# Side-chain replacements in a minibinder against FecA

A methionine lay at the heart of this site, on a strand near the C-terminus of the Fe(3+) dicitrate transport protein FecA from Enterobacteriaceae, among leucines and phenylalanines.

Target sequence: MTSATLTPTLDNVSVYASYAYVNAEIREKGDTYGNQVPFSPKHKGTLGVDYKLGSWTFNLNSDFQSSQFADNANTVKESADGSTGRIPGFMLWGASVAYDFGPQMADLNLAFGVKNIFDQDYFIRSYDDNNKGIYAGQPRTLYMQGALKF

Starting binder, 68 residues: DYDTIEYENVDDFIPYHNLREKGKLKDLKFKVELSEDKEYLIIYLEITFINKDGEEETEKYLFKFKKN

Modelled complex:
């Protein structure tokens, strides 16, 4: 696994990036020897920019990953039931605005944001113990997030 | 009036609004205050969407968080 992270900062601007490369191959002898381990995209990363203006923080970000396989055979063509086939990569963009209310309001940091700004269709791997399913990722979604300190 | 939702820890709840279903965000209003006894932080939230038919729909929330 190879990864790198950059966090350059100017006065009120922070830029961050991270990247990971993973080349996981099946080593069990047999017909799938040397194939890619399923659900193991080779390239993953994140990009982001924070801009602070007083108590406000504005963020623009992206998450991306390359394609991956859903089975040990590394089947490329999607099956009729969707259980096999190459899962395409994606690049998602998000943005948020946050406000820091300060100590009199328990140092509340309240943020509002949008995930998947471009409303891309993408897929995520199974949530069960066997990793048997592929599910659609979230569409464009508005969210709120809060954090408190004492 | 407001729909009341009480939480001990806000990190376990993030309201998500699927914009394919809700439509376009028109307006978002919020107010933050401490309760009279200062044991709770209260966030009032009003979100207005313009649905696919061009009609406005408003949702109102109240979040209460206990101070540690």
């Amino acid at each position: 696994m190879t990864s790198a992270t950059l966090t350059p900062t100017l006065d009120n601007v922070s830029v961050y990036a991270s990247y990971a490369y993973v080349n996981a191959e099946i080593r069990e002898k047999g017909d799938t020897y040397g194939n890619q381990v399923p659900f193991s995209p080779k390239h993953k990363g994140t990009l982001g920019v924070d801009y602070k203006l007083g108590s406000w923080t504005f963020n623009l970000n992206s998450d991306f990953q390359s394609s991956q396989f859903a089975d040990n055979a590394n089947t490329v063509k999607e099956s009729a039931d969707g259980s096999t086939g190459r899962i395409p990569g994606f690049m998602l963009w998000g943005a948020s605005v946050a406000y820091d209310f300060g100590p009199q309001m328990a140092d509340l940091n309240l943020a509002f944001g949008v995930k998947n700004i471009f409303d891309q269709d993408y897929f995520i791997r199974s949530y069960d113990d066997n990793n048997k399913g592929i599910y659609a990722g979230q569409p464009r979604t508005l969210y709120m997030q809060g954090a408190l300190k004492f | 009036d407001y729909d009341t939702i009480e939480y001990e820890n806000v990190d376990d709840f993030i309201p998500y609004h699927n914009l394919r279903e809700k439509g376009k965000l028109k307006d978002l209003k919020f107010k933050v205050e401490l309760s009279e006894d200062k044991e709770y932080l209260i966030i009032y939230l009003e979100i207005t969407f313009i649905n696919k038919d061009g009609e406005e729909e408003t949702e109102k929330y109240l979040f209460k968080f206990k101070k540690n």

All structures and outcomes here were computed, so they are predictions of binding rather than measurements.

That methionine, the target's Met144, initially touched the binder's Ile14, Leu45 and Phe63. Binder strand 2 ran alongside the target strand carrying it, while strands 3 and 4 covered the neighbouring hydrophobic surface. Each step was compared with the parent sequence, meaning the best design up to that point.

## Step 1: L41A

L41A, in binder strand 4, scored level with the starting design. Leucine had reached the target's Met105, Leu108 and Leu148, whereas alanine met only Leu148. New contacts from binder Asp12 and Phe13 may have offset the loss. Leu41 stayed.

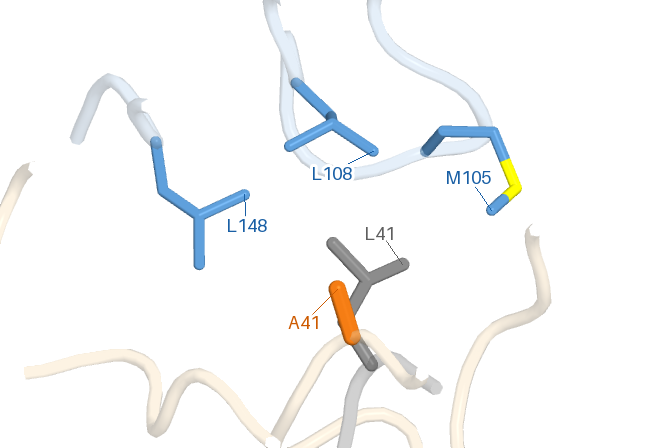
L41A beside target Met105, Leu108 and Leu148, with the old side chain gray, the new one orange and target residues blue. Throughout, dashed lines are the polar contacts of just the one model drawn; the text follows the consensus of the predictions, so the two can differ.

## Step 2: L19E and F63V

Together, L19E in a loop and F63V in strand 5 scored far below the parent sequence and were dropped. Binder Leu19 had rested against target Arg140 and Leu142, and Phe63 against Met144. The variant could not be placed reliably. Either a charge beside Leu142 or reduced cover over Met144 could have been responsible.

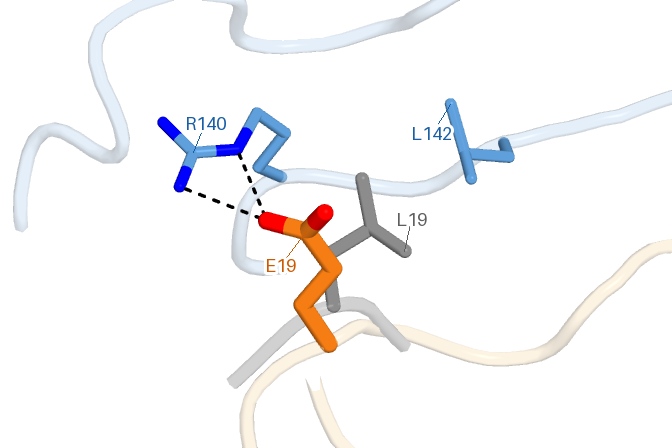
L19E with target Arg140 and Leu142.

## Step 3: H17M

The predicted effect of H17M, in strand 2, was large and positive, and the variant became the parent sequence. The binder shifted, moving this position's backbone hydrogen bond from target Leu142 to Met144. Binder Ile14 gained a backbone bond to target Gly146, while Leu19 lost its bond to Arg140. Methionine may have favoured pairing between the strands, although no side-chain contact explained the gain.

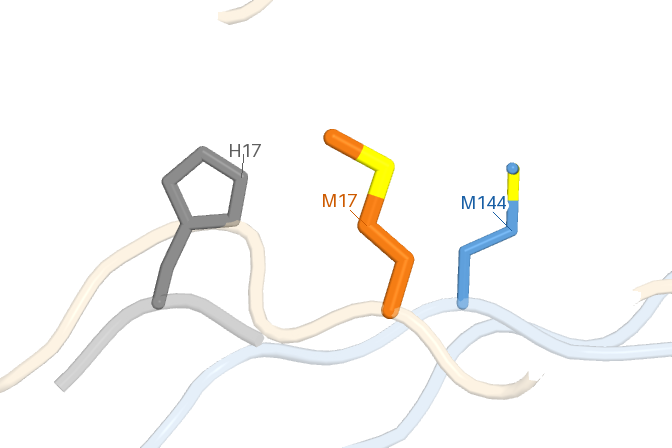
H17M near target Met144, with the old binder laid onto the new pose.

## Step 4: M17D and V32P

Combining M17D with V32P, in strand 3, underperformed severely in silico, and neither was kept. Binder Met17 had paired with target Met144, and Val32 had touched Phe101 and Leu108, but the variant gave no trustworthy complex. Aspartate is a poor strand former and proline lacks a backbone amide hydrogen, so either could have disrupted the sheet.

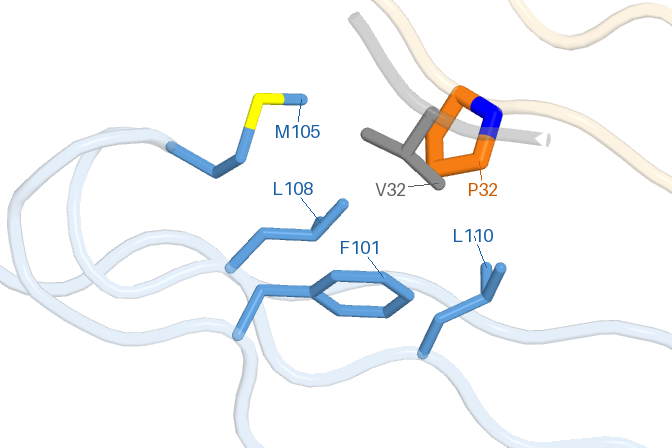
V32P among target Phe101, Met105, Leu108 and Leu110.

## Step 5: V32F

V32F alone scored far below the parent sequence, so valine remained. With no dependable bound structure, the cause was uncertain. Phenylalanine preserved the hydrophobic character, suggesting that its ring was too bulky for valine's place against target Phe101 and Leu108.

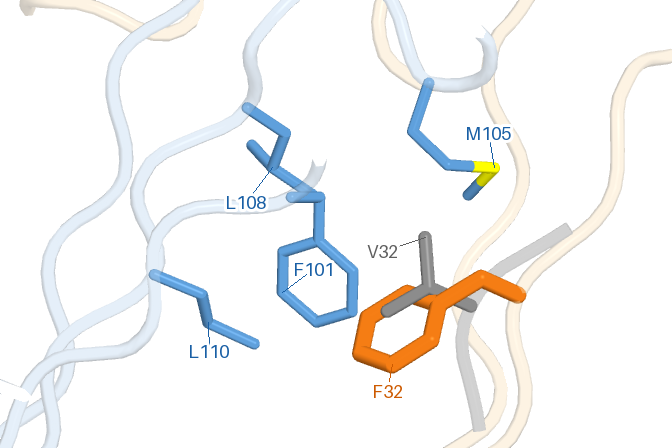
V32F among target Phe101, Met105, Leu108 and Leu110.

## Step 6: I14Q

I14Q, in strand 2, outperformed the parent sequence in silico and was carried forward. Isoleucine had contacted target Gly146 and Leu148, whereas glutamine lay against Tyr143 and Gln145. Binder Asp11 gained a backbone bond to target Leu148, Asp12 met Ala147 and Phe13 reached Leu110, although Tyr16 lost Lys115 and Gln145. The strand seemed to have resettled, with glutamine among polar neighbours and Phe13 on the hydrophobic side.

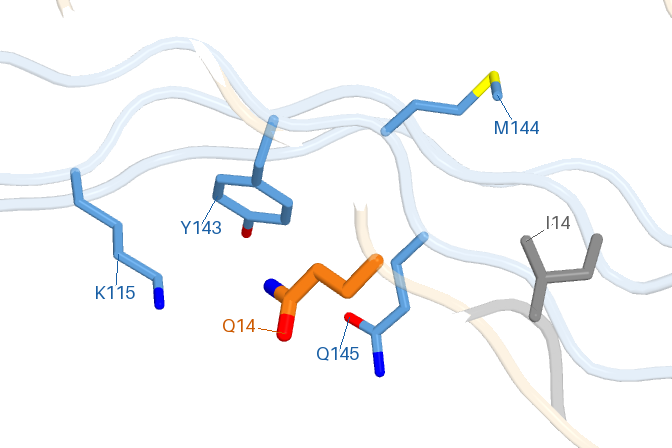
I14Q near target Lys115, Tyr143, Met144 and Gln145, with the old binder laid onto the new pose.

## Step 7: Y40L

Y40L, in strand 4, made no appreciable predicted difference and was not retained. Both side chains only grazed target Phe150, consistent with a peripheral position. Losses elsewhere, including binder Asn68's backbone bond to Phe150, carried no evident cost.

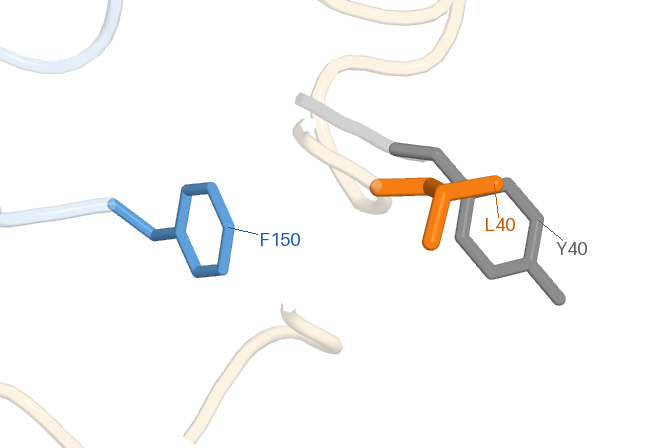
Y40L beside target Phe150.

## Step 8: D12S

D12S, early in strand 2, scored on a par with the parent sequence, which stood. Aspartate had leaned on target Ala147, while serine merely brushed Gly146, Ala147 and Leu148. That packing apparently contributed little.

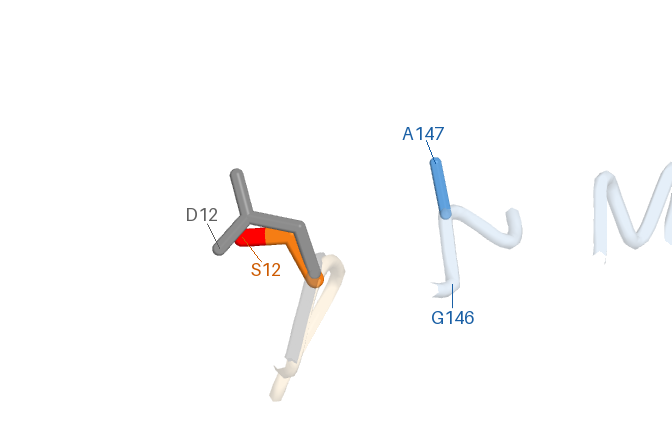
D12S with target Gly146 and Ala147.

## Step 9: Q14S and K67R

The predicted effect of Q14S with the loop replacement K67R was neutral, and both were set aside. Binder Ser14 kept contact with target Gln145 but lost Tyr143, and Arg67 lay against Phe150 as lysine had. A smaller polar residue thus seemed adequate at position 14.

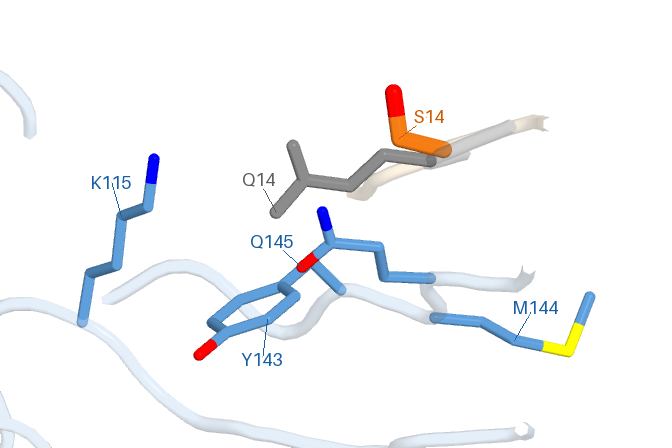
Q14S near target Lys115, Tyr143, Met144 and Gln145.

## Step 10: R20S

R20S, in the loop after strand 2, roughly matched the parent sequence in silico and was not adopted. Arginine had formed salt bridges with target Asp119 and Asp121. Serine gave these up but hydrogen-bonded to Asp119 and still touched Pro139. Salt bridges often add little where water competes for the charges, which may have applied here.

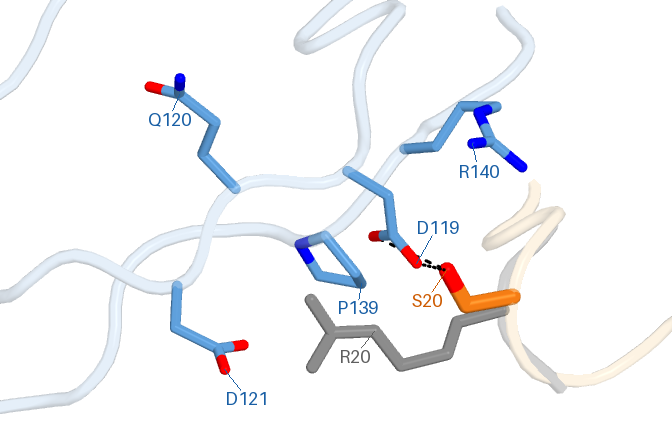
R20S with target Asp119, Asp121 and Pro139.

## Step 11: P15W and Y16T

The strand 2 pair P15W and Y16T scored above the parent sequence, and both were carried forward. Binder Trp15 kept proline's backbone bond and packing with target Met144 and extended over Leu142 and Tyr143. Binder Thr16 retained target Thr141 but lost tyrosine's contact with Tyr143. Broader packing and a more regular strand were plausible causes, though neither replacement was tested alone.

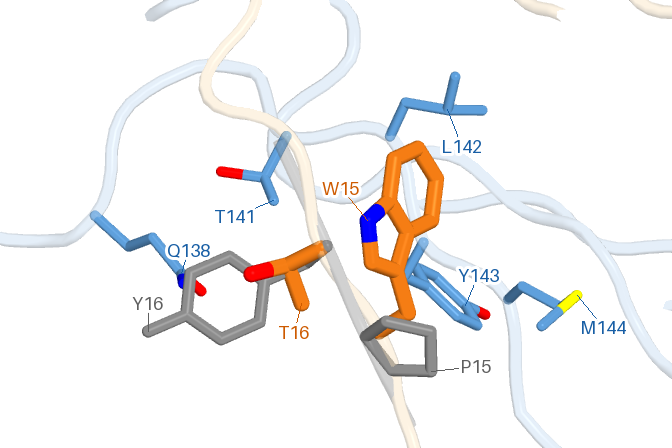
P15W and Y16T along target Thr141, Leu142, Tyr143 and Met144.

## Step 12: D12I

D12I left the prediction essentially unchanged, and aspartate stayed. Isoleucine sat against target Ala147 just as aspartate had, so extra hydrophobicity appeared to offer nothing here.

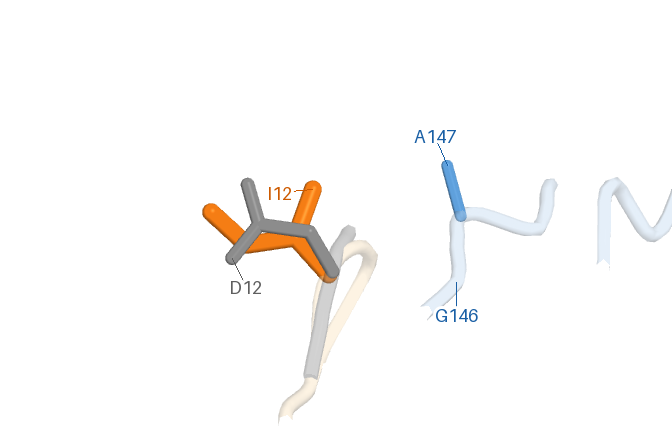
D12I with target Gly146 and Ala147.

## Step 13: D12E and F63Q

A variant carrying D12E and F63Q scored about even with the parent sequence and went no further. Binder Glu12 only skimmed the target around Ala147. Binder Gln63 still touched target Met144, now joined by Ile43 and Leu45, which may have compensated for the missing ring.

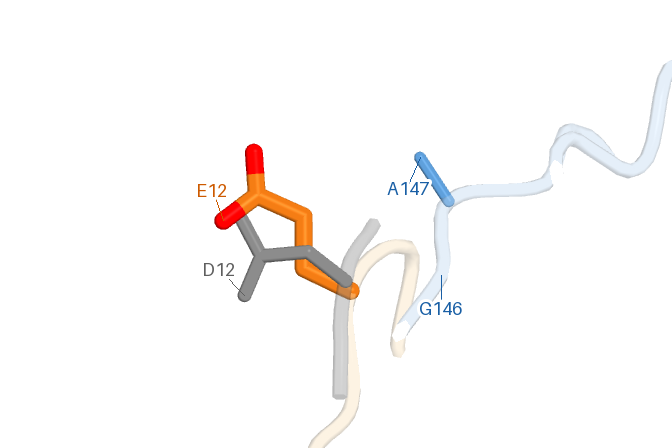
D12E with target Gly146 and Ala147.

## Step 14: M17L and I43M

M17L with I43M, in strand 4, had a neutral predicted effect, leaving the parent sequence in place. Binder Met17's backbone bond was by now with target Leu142, and leucine preserved it. Binder Met43 kept target Leu110 and added Met144, while Leu28 lost Phe112 and Leu142. Packing seemed to have been redistributed without net benefit.

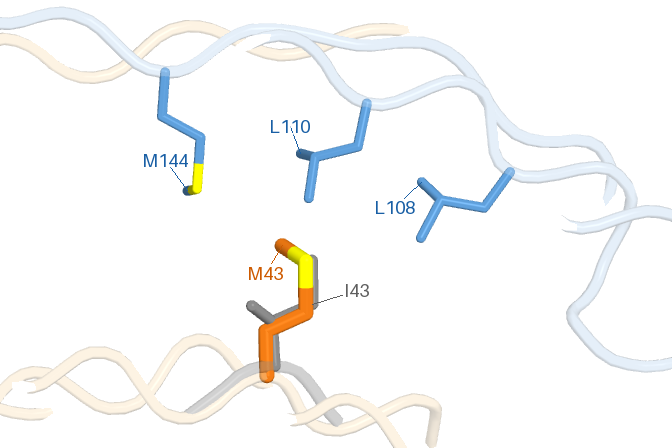
I43M with target Leu108, Leu110 and Met144.

## Step 15: K67R

On its own, K67R scored level with the parent sequence and was not kept. Either side chain lay against target Phe150, as might be expected of two long, positively charged residues.

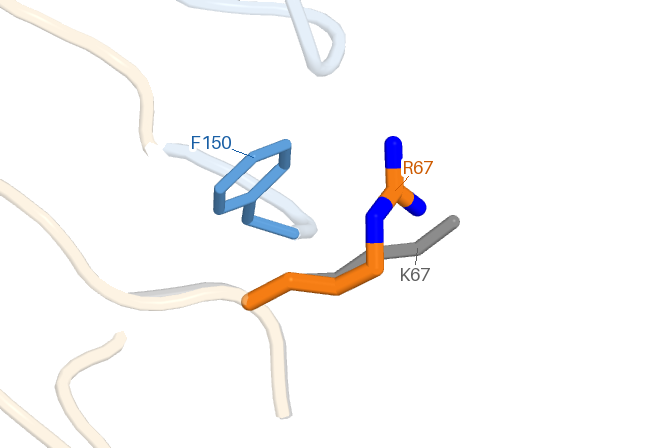
K67R beside target Phe150.

## Step 16: W15V and R20N

W15V with R20N underperformed in silico, so the parent sequence stood. Binder Val15 held the backbone bond to target Met144 but lost tryptophan's packing across Leu142, Tyr143 and Met144. Binder Asn20 lost the salt bridges while hydrogen-bonding to target Asp119. Because serine had made a similar trade harmlessly, losing tryptophan was the likelier cause, though this was not isolated.

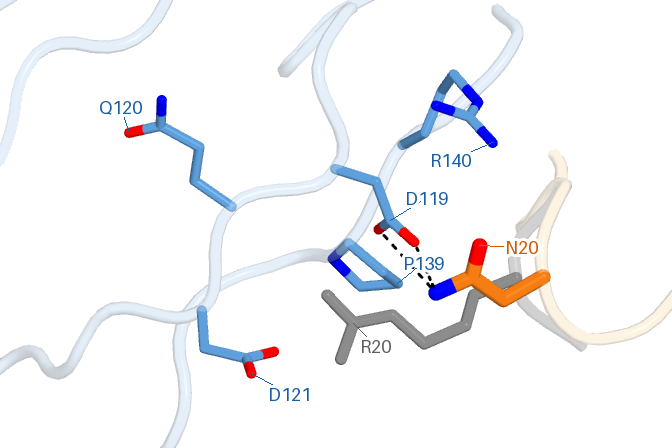
R20N with target Asp119, Asp121 and Pro139.

## The design with I14Q, P15W, Y16T and H17M

The best design overall came from step 11. It scored far above the start, and its interface was predicted with confidence.

Final sequence: DYDTIEYENVDDFQWTMNLREKGKLKDLKFKVELSEDKEYLIIYLEITFINKDGEEETEKYLFKFKKN

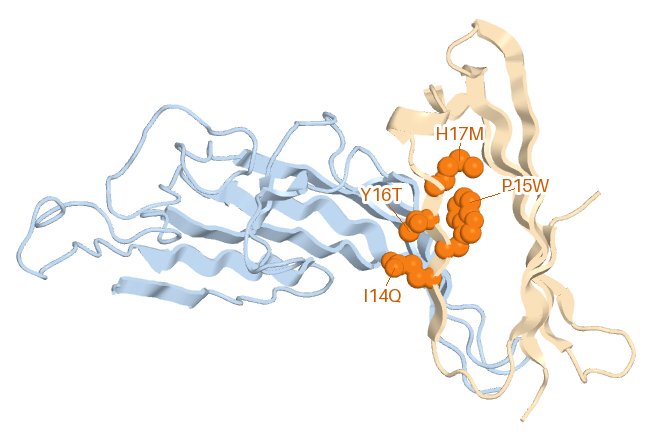
The whole final complex, with the target pale blue, the binder pale orange and side chains that differ from the start as orange spheres.

## What FecA wanted from a binder

The predictions favoured backbone pairing along the target from Arg140 to Leu148, supplied by binder positions 11, 13, 15, 17 and 19. Within that stretch, the preferred design had aromatic residues at 13 and 15 around target Met144, a polar residue at 14 beside Gln145, and threonine at 16. Methionine suited position 17, and leucine appeared acceptable too.

Beside the paired strands, binder Leu19, Leu28, Phe30, Val32, Ile43 and Leu45 covered the target's hydrophobic Phe101, Leu108, Leu110, Phe112 and Leu142. Binder positions 12, 20, 40, 41 and 67 tolerated the single replacements tried, without improving.

The predictions argued most directly against a bulky aromatic ring at binder position 32. Evidence from paired replacements also advised caution with proline at 32, acidic residues at 17 or 19, and valine in place of the rings at 15 or 63.